# Reading a binder interface, one candidate at a time

The target is a DNA-binding protein from Enterobacterales; the sequence may be one domain of it.

Target sequence: MDQKNWKVEKQSEEYIKAVKRTITELPGGYSEAADWLGITENSLFNRLRVNGDQTFPIAWAKVLQKAGGTTYVIDALAKSCGGTFVPFPENDNLGATDIHQKLLEVYEDVSSYSRLVTEATEDGEVDQLELEQLEMGLYKSTVTMQQHLCLVIKTFCNPEKVNAPSCSSGRSIATKSICVES

Starting binder: GRKYHFDKEEFQRILQEFEQELKKFFKKLERARSSSSPSSEEYRSLLSQYNRIIQDFRQRMMQFFQDVRNQ

This is the structural model for those sequences.
Amino acid sequence: MDQKNWKVEKQSEEYIKAVKRTITELPGGYSEAADWLGITENSLFNRLRVNGDQTFPIAWAKVLQKAGGTTYVIDALAKSCGGTFVPFPENDNLGATDIHQKLLEVYEDVSSYSRLVTEATEDGEVDQLELEQLEMGLYKSTVTMQQHLCLVIKTFCNPEKVNAPSCSSGRSIATKSICVES
Amino acid sequence: GRKYHFDKEEFQRILQEFEQELKKFFKKLERARSSSSPSSEEYRSLLSQYNRIIQDFRQRMMQFFQDVRNQ
């Protein structure tokens, strides 16, 4: 049946599952998603069937991800290709001078994830849903770690004034300056 | 639904090895920061090392989760 016809499925179960999760994480759920896309909820549900006649366009998935601030769809696509998606860090962390603190936060994230998994699996068993939740936790933790790497790299490779006069001025007076570390 | 045995000792072993690799990397990063700003080649080496540590961890954990599913 399938050697020449490994054929493109119209949309994979994993893709649809990611879209559904994107929608349910919107504050208004399916109603909000339909509004963003300019369609009815019935039309939305029809496009979410794995083997239906209609597909869920990637352009719509991008809109919903942007609206919800999530990356479930692109994560699923990257995973299907044997990789992972790592978004660029947000520029809302203007305290880049706290790189040491950010590195400690990565370390704490690893410990927190370990404790969460240990507690969630305390009886030594998991069901399918729990296993999916633990895998999602893994993805979130490692994406955060890679985002912190991007921030570290930005600071190390292109600090705007890594040798600014304040940092290397040689002033003997103990003053707090913009660029001299405490 | 179906229940799977979760081997907590194997999970912890994978995580502990990852934490050890992170500790080694962070010590290396601190030494580089204390000495001078990294050169372009040092930067690429540090980036490559960190990415490899993360990718190895993901691969091992994904294999662990697959082994759980294949019970």

Everything here is computed, not measured: a structure prediction model supplies the poses, and its interface score, not an assay, settles each outcome.

## The binder's N-terminal loop and its neighbors

What happens with methionine in place of Tyr4, arginine in place of Lys8 and glutamine in place of Asn51? The calculation favors this candidate, and it becomes the running best. In the loop, Tyr4 touches the target's Val126 and Asp127 and hydrogen-bonds to Gln128. Met4 loses that last bond but keeps the backbone pairing with Val126 and reaches Leu131. Arg8, opening helix 1, repeats lysine's contacts, and residue 51 makes no steady contact in helix 2. Flexible, nonpolar methionine may suit Val126 and Leu131, though the three mutations are not separated.

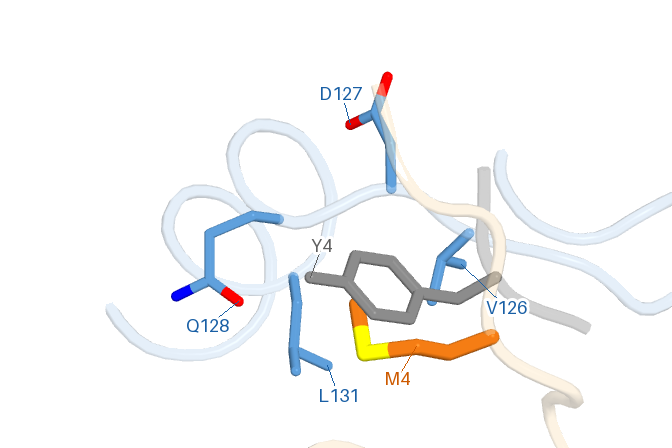
Methionine in place of Tyr4, with target residues Val126, Asp127, Gln128 and Leu131; old side chain gray, new one orange, target residues blue. Dashes in these pictures mark polar contacts in a single prediction; a bond that most other predictions lack is treated as absent in the text.

Now try leucine in place of Phe6 and histidine in place of Phe26. Does the interface tolerate both? This candidate scores far below the running best, which stays. Phe6, in the loop, touches the target's Val117, Thr121 and Val126; Leu6 keeps only Thr121, plus the backbone bond with Gly124. Phe26, late in helix 1, touches Leu103, Val106, Tyr107 and Leu149, and His26 keeps just Leu103. A likely reason is that polar histidine poorly replaces phenylalanine among these largely nonpolar residues, but the pair was tested together.

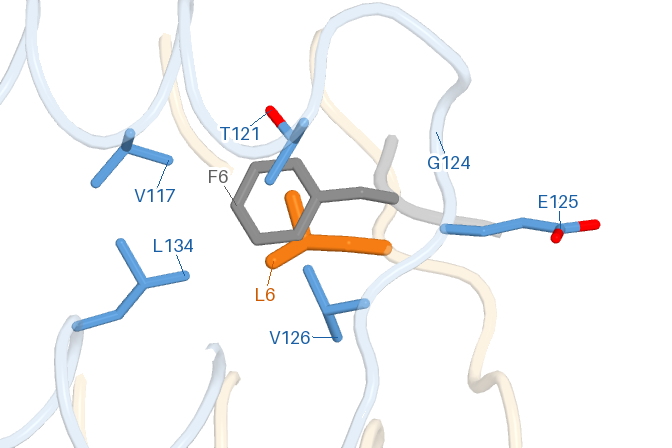
Leucine in place of Phe6, with target residues Val117, Thr121, Gly124, Glu125, Val126 and Leu134.

What if Phe6 becomes valine instead, with alanine in place of Leu47? By the model this candidate is more likely to bind, and it is the new running best. Val6 gives up Val117 but holds Thr121, Val126 and the backbone bond with Gly124. In helix 2, Ala47 still touches Ile153, as leucine did. Perhaps smaller nonpolar side chains are enough at one or both positions; the result cannot say which matters more.

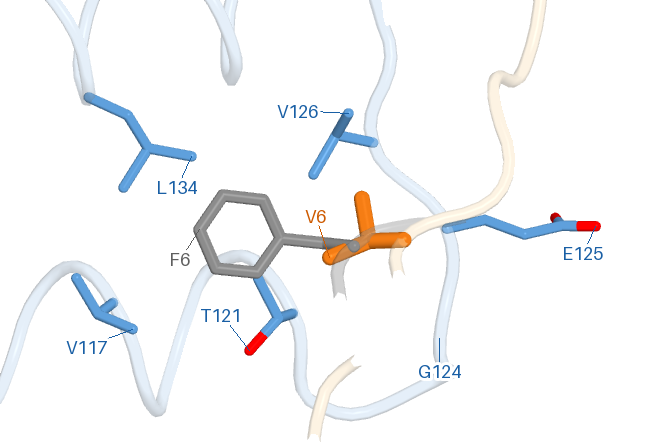
Valine in place of Phe6, with target residues Val117, Thr121, Gly124, Glu125, Val126 and Leu134.

## The far end of helix 1 and the face of helix 2

Can valine replace both Phe26 and Arg44? The calculation disfavors this candidate, so the running best is unchanged. Phe26 spans the target's Leu103, Val106, Tyr107 and His148, while Val26 reaches only Leu103. Residue 44, in helix 2, touches Cys157 either way. Valine is probably too short to fill phenylalanine's place, although the second mutation may contribute.

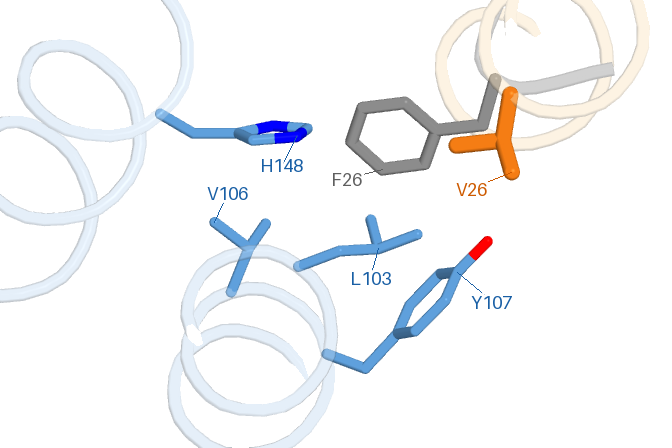
Valine in place of Phe26, with target residues Leu103, Val106, Tyr107 and His148.

How much depends on leucine in place of Ile54 and histidine in place of Arg69, both in helix 2? Predicted binding is greatly diminished, and the candidate is dropped. Leu54 keeps the target's Met145 but loses Gln146. Arg69 lies against Leu131 and forms a salt bridge with Glu135; His69 keeps Leu131 but has only a hydrogen bond to Glu135. Histidine's weaker positive charge may be part of the cost, with the share due to residue 54 unknown.

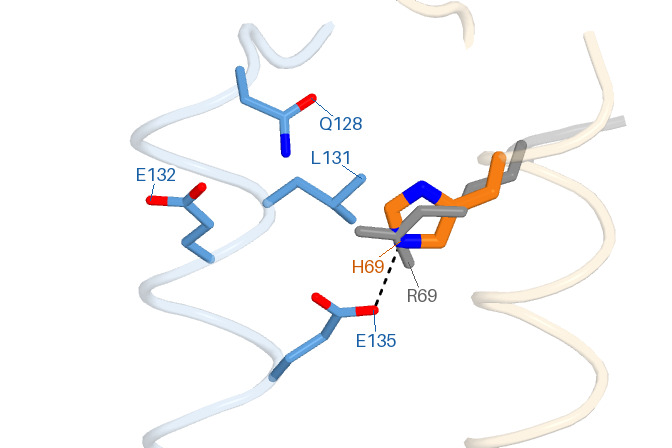
Histidine in place of Arg69, with target residues Gln128, Leu131, Glu132 and Glu135.

Next come glutamine in place of Val6, isoleucine in place of Ala47 and serine in place of Tyr50. Does the complex survive? This candidate scores far below the running best, and the model gives no trustworthy placement, so its new contacts cannot be read. At stake are Val6 against Thr121 and Val126, Ala47 against Ile153, and Tyr50 against His148 and Leu149, with a hydrogen bond to His148. Small serine cannot match tyrosine's reach, which may matter here, but no single mutation can be blamed.

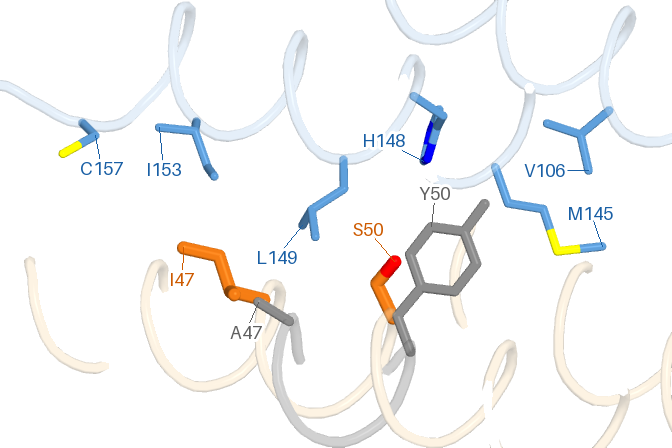
Serine in place of Tyr50 and isoleucine in place of Ala47, with target residues Val106, Met145, His148, Leu149, Ile153 and Cys157.

Would tyrosine in place of Lys3 and valine in place of Ser40 change anything? Hardly: the candidate scores level with the running best, which is kept. Lys3 touches the target's Glu125; Tyr3 touches Glu125 and Asp127. At the start of helix 2, Ser40 meets Pro159, whereas Val40 meets Cys157. The extra contact at residue 3 may simply offset the loss of lysine's positive charge beside acidic residues.

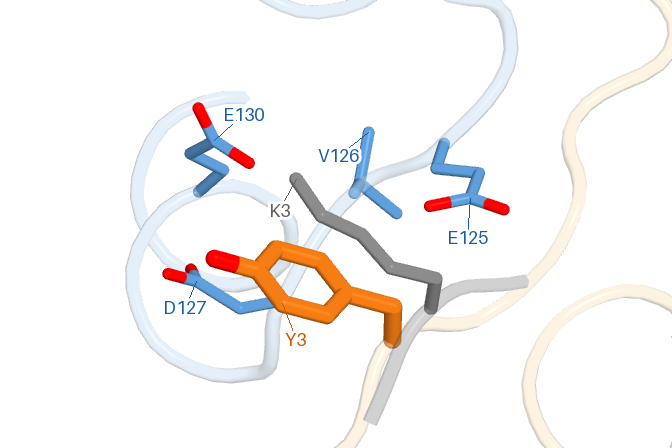
Tyrosine in place of Lys3, with target residues Glu125, Val126, Asp127 and Glu130.

## Backbone, charge and the tail of helix 2

What do proline in place of Val6, aspartate in place of Ala47 and valine in place of Met62 do together? By the model, this candidate is far less likely to bind, and the running best stands. No dependable pose emerges to show new contacts. Before the change, Val6 has its backbone bond with Gly124, Ala47 touches Ile153 and Met62 touches Leu138. Proline lacks a backbone N–H, which may put the Gly124 bond at risk, but the three effects remain tangled.

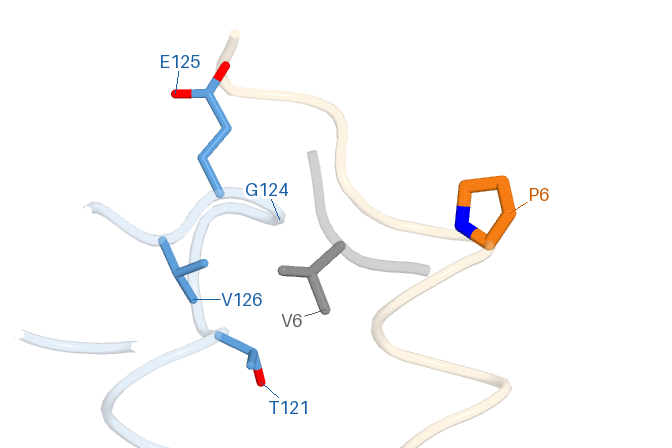
Proline in place of Val6, laid onto the earlier design's pose, with target residues Thr121, Gly124, Glu125 and Val126.

Consider valine in place of Arg2, glutamate in place of Phe57 and phenylalanine in place of Arg69. Is the result any sounder? The calculation strongly disfavors it, again without a reliable pose, and nothing is carried forward. Arg2 has only marginal contact, but Phe57 touches the target's Tyr113 and Leu138, and Arg69 bridges to Glu135. Phenylalanine cannot form that salt bridge, a plausible part of the loss; glutamate at 57 may be another.

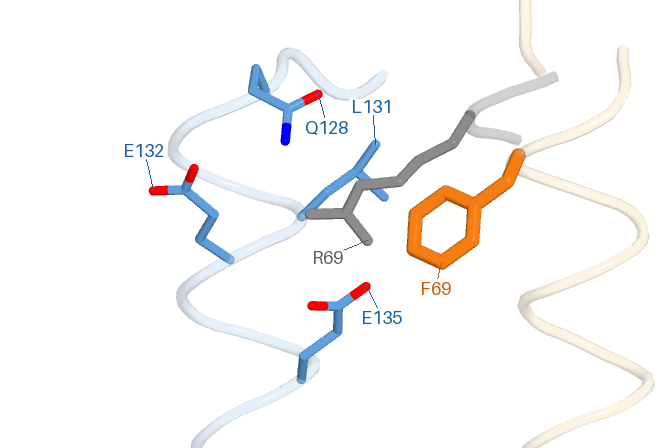
Phenylalanine in place of Arg69, with target residues Gln128, Leu131, Glu132 and Glu135.

Could a greasy side chain serve at residue 50? Here leucine replaces Tyr50 and alanine replaces Arg58. The candidate falls far below the running best, which remains. Leu50 still touches Leu149 but loses both contact and hydrogen bond with His148. Residue 58 has only marginal contacts before and after. The missing polar group at 50 is a reasonable suspect, though not an isolated one.

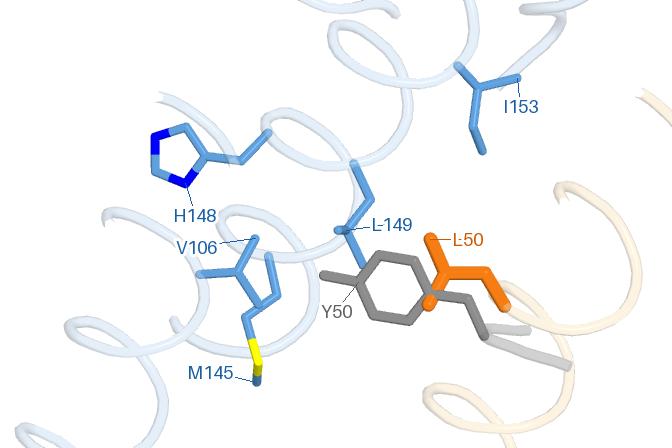
Leucine in place of Tyr50, with target residues Val106, Met145, His148, Leu149 and Ile153.

## Revisiting both helices

Does leucine in place of Phe26 do any better than the earlier replacements, when paired with glutamate in place of Arg2? It holds level with the running best, without displacing it. Leu26 keeps the target's Leu103 and Tyr107 while losing Val106 and His148; residue 2 stays at the margin. Leucine, larger than valine and less polar than histidine, may keep enough nonpolar contact.

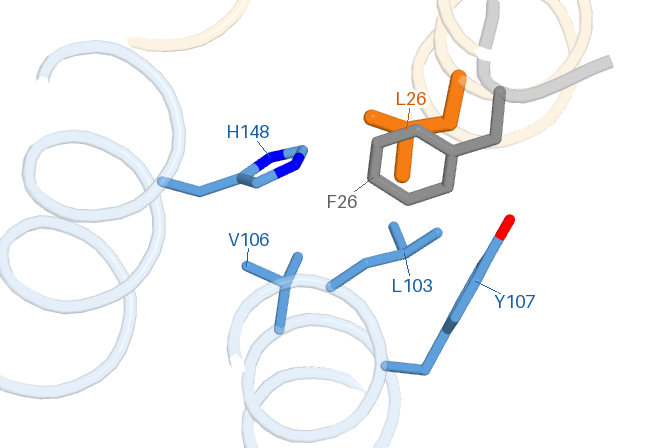
Leucine in place of Phe26, with target residues Leu103, Val106, Tyr107 and His148.

What about histidine in place of Arg8 and tryptophan in place of Tyr43? Predicted binding is essentially unchanged, and the running best stays. His8 keeps a hydrogen bond to the backbone of Thr121 and gains contact with Thr118, but leaves Gly124. In helix 2, Trp43 adds Val152 to tyrosine's contact with Phe156. The preserved polar contacts may explain the even result.

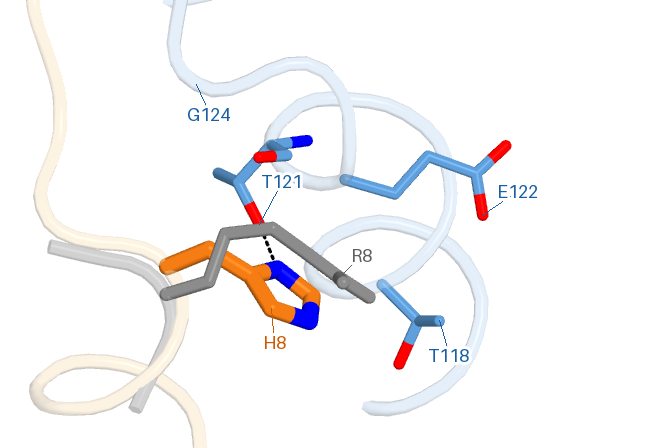
Histidine in place of Arg8, with target residues Thr118, Thr121, Glu122 and Gly124.

Now arginine replaces Lys3 and leucine replaces Phe65. Which way does the score move? Upward: the calculation favors this candidate, and it becomes the running best. Arg3 forms salt bridges with the target's Asp123, Glu125, Asp127 and Glu130, where lysine merely touches Glu125. Near the end of helix 2, Leu65 keeps Leu131, Leu134 and Glu135 but gives up Leu138. The added charge pairing is a likely benefit, though the two mutations arrive together.

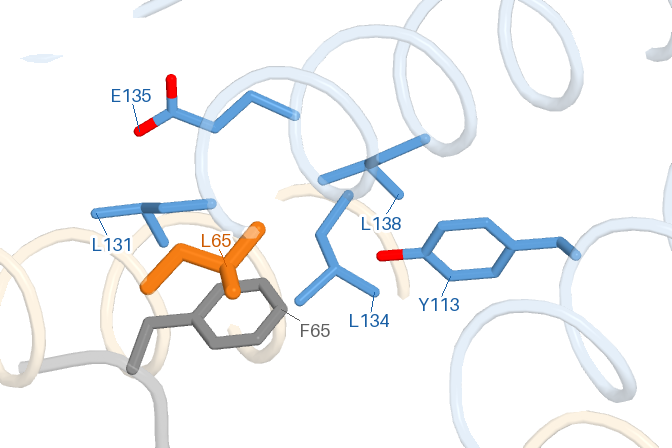
Leucine in place of Phe65, with target residues Tyr113, Leu131, Leu134, Glu135 and Leu138.

Do arginine in place of Gln20 and alanine in place of Glu30 matter, both in helix 1? The candidate scores about the same, so the running best is retained. Neither position has a steady target contact before or after, which probably explains the small effect.

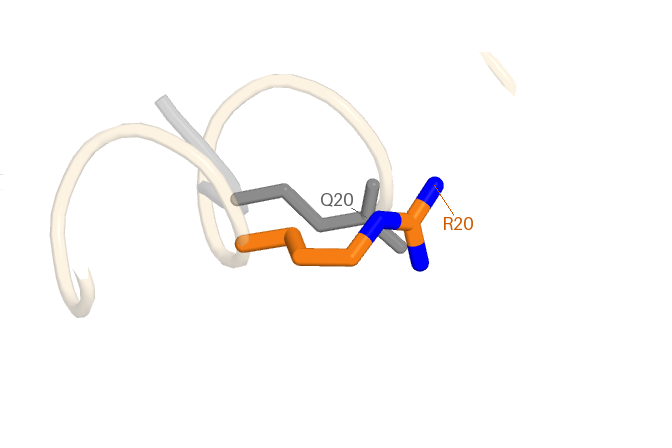
Arginine in place of Gln20, with no target residue close enough to be drawn.

Finally, what if valine replaces Phe11, serine replaces Tyr50 and phenylalanine returns in place of Leu65? By the model this candidate is less likely to bind, and it is not adopted. Val11, in helix 1, keeps the target's Val117 but loses Thr121 and Leu134. Ser50 keeps Leu149 but loses Met145 and His148. Phe65 regains Leu138, yet the whole still scores lower. Lost reach at 11 and 50 may outweigh that gain.

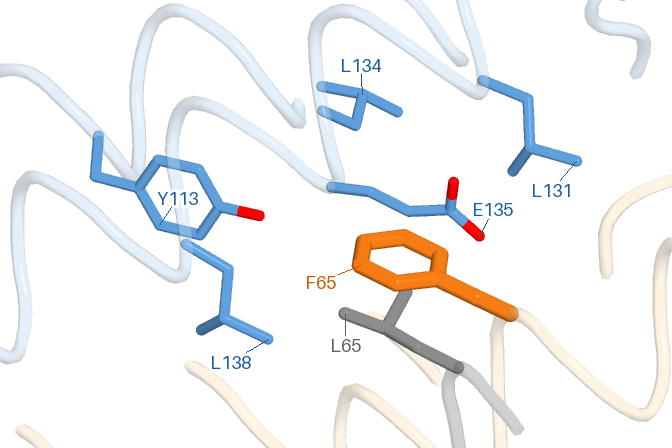
Phenylalanine in place of Leu65, with target residues Tyr113, Leu131, Leu134, Glu135 and Leu138.

## The whole interface

The overall best is the candidate that brought in Arg3 and Leu65, on top of Met4, Val6, Arg8, Ala47 and Gln51. It scores far above the starting binder, with a confidently predicted interface.

Final binder: GRRMHVDREEFQRILQEFEQELKKFFKKLERARSSSSPSSEEYRSLASQYQRIIQDFRQRMMQFLQDVRNQ

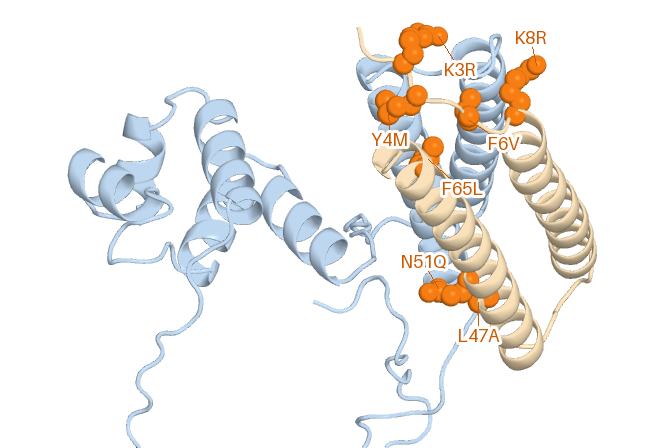
The whole final complex, target pale blue and binder pale orange, with side chains that differ from the start as orange spheres.

## What this target wants from a binder

The predictions favor a positive end to the loop: Arg3 faces an acidic cluster, Asp123, Glu125, Asp127 and Glu130. Beside it, residue 4 accepts methionine, and residue 6 does well as small, nonpolar valine with its backbone bonded to Gly124. Glutamine and proline at 6 appear only in failing combinations, so caution is wiser than a firm ban.

Along helix 1, residue 26 wants a sizable nonpolar side chain: phenylalanine or leucine, rather than valine or histidine. Phe11 also looks worth keeping. In helix 2, Tyr50 combines nonpolar contact with a hydrogen bond to His148, and every candidate that replaces it scores lower, always alongside other mutations. Arg69 pairs with Glu135, and both replacements there coincide with large losses. Ala47 suffices beside Ile153, and leucine serves at 65.

The model's advice, then, is to match the acidic patch with positive charge, keep nonpolar bulk where it spans several target residues, and avoid stripping polar groups from Tyr50 or Arg69. Positions without steady contact, such as 20 and 30, offer little to gain.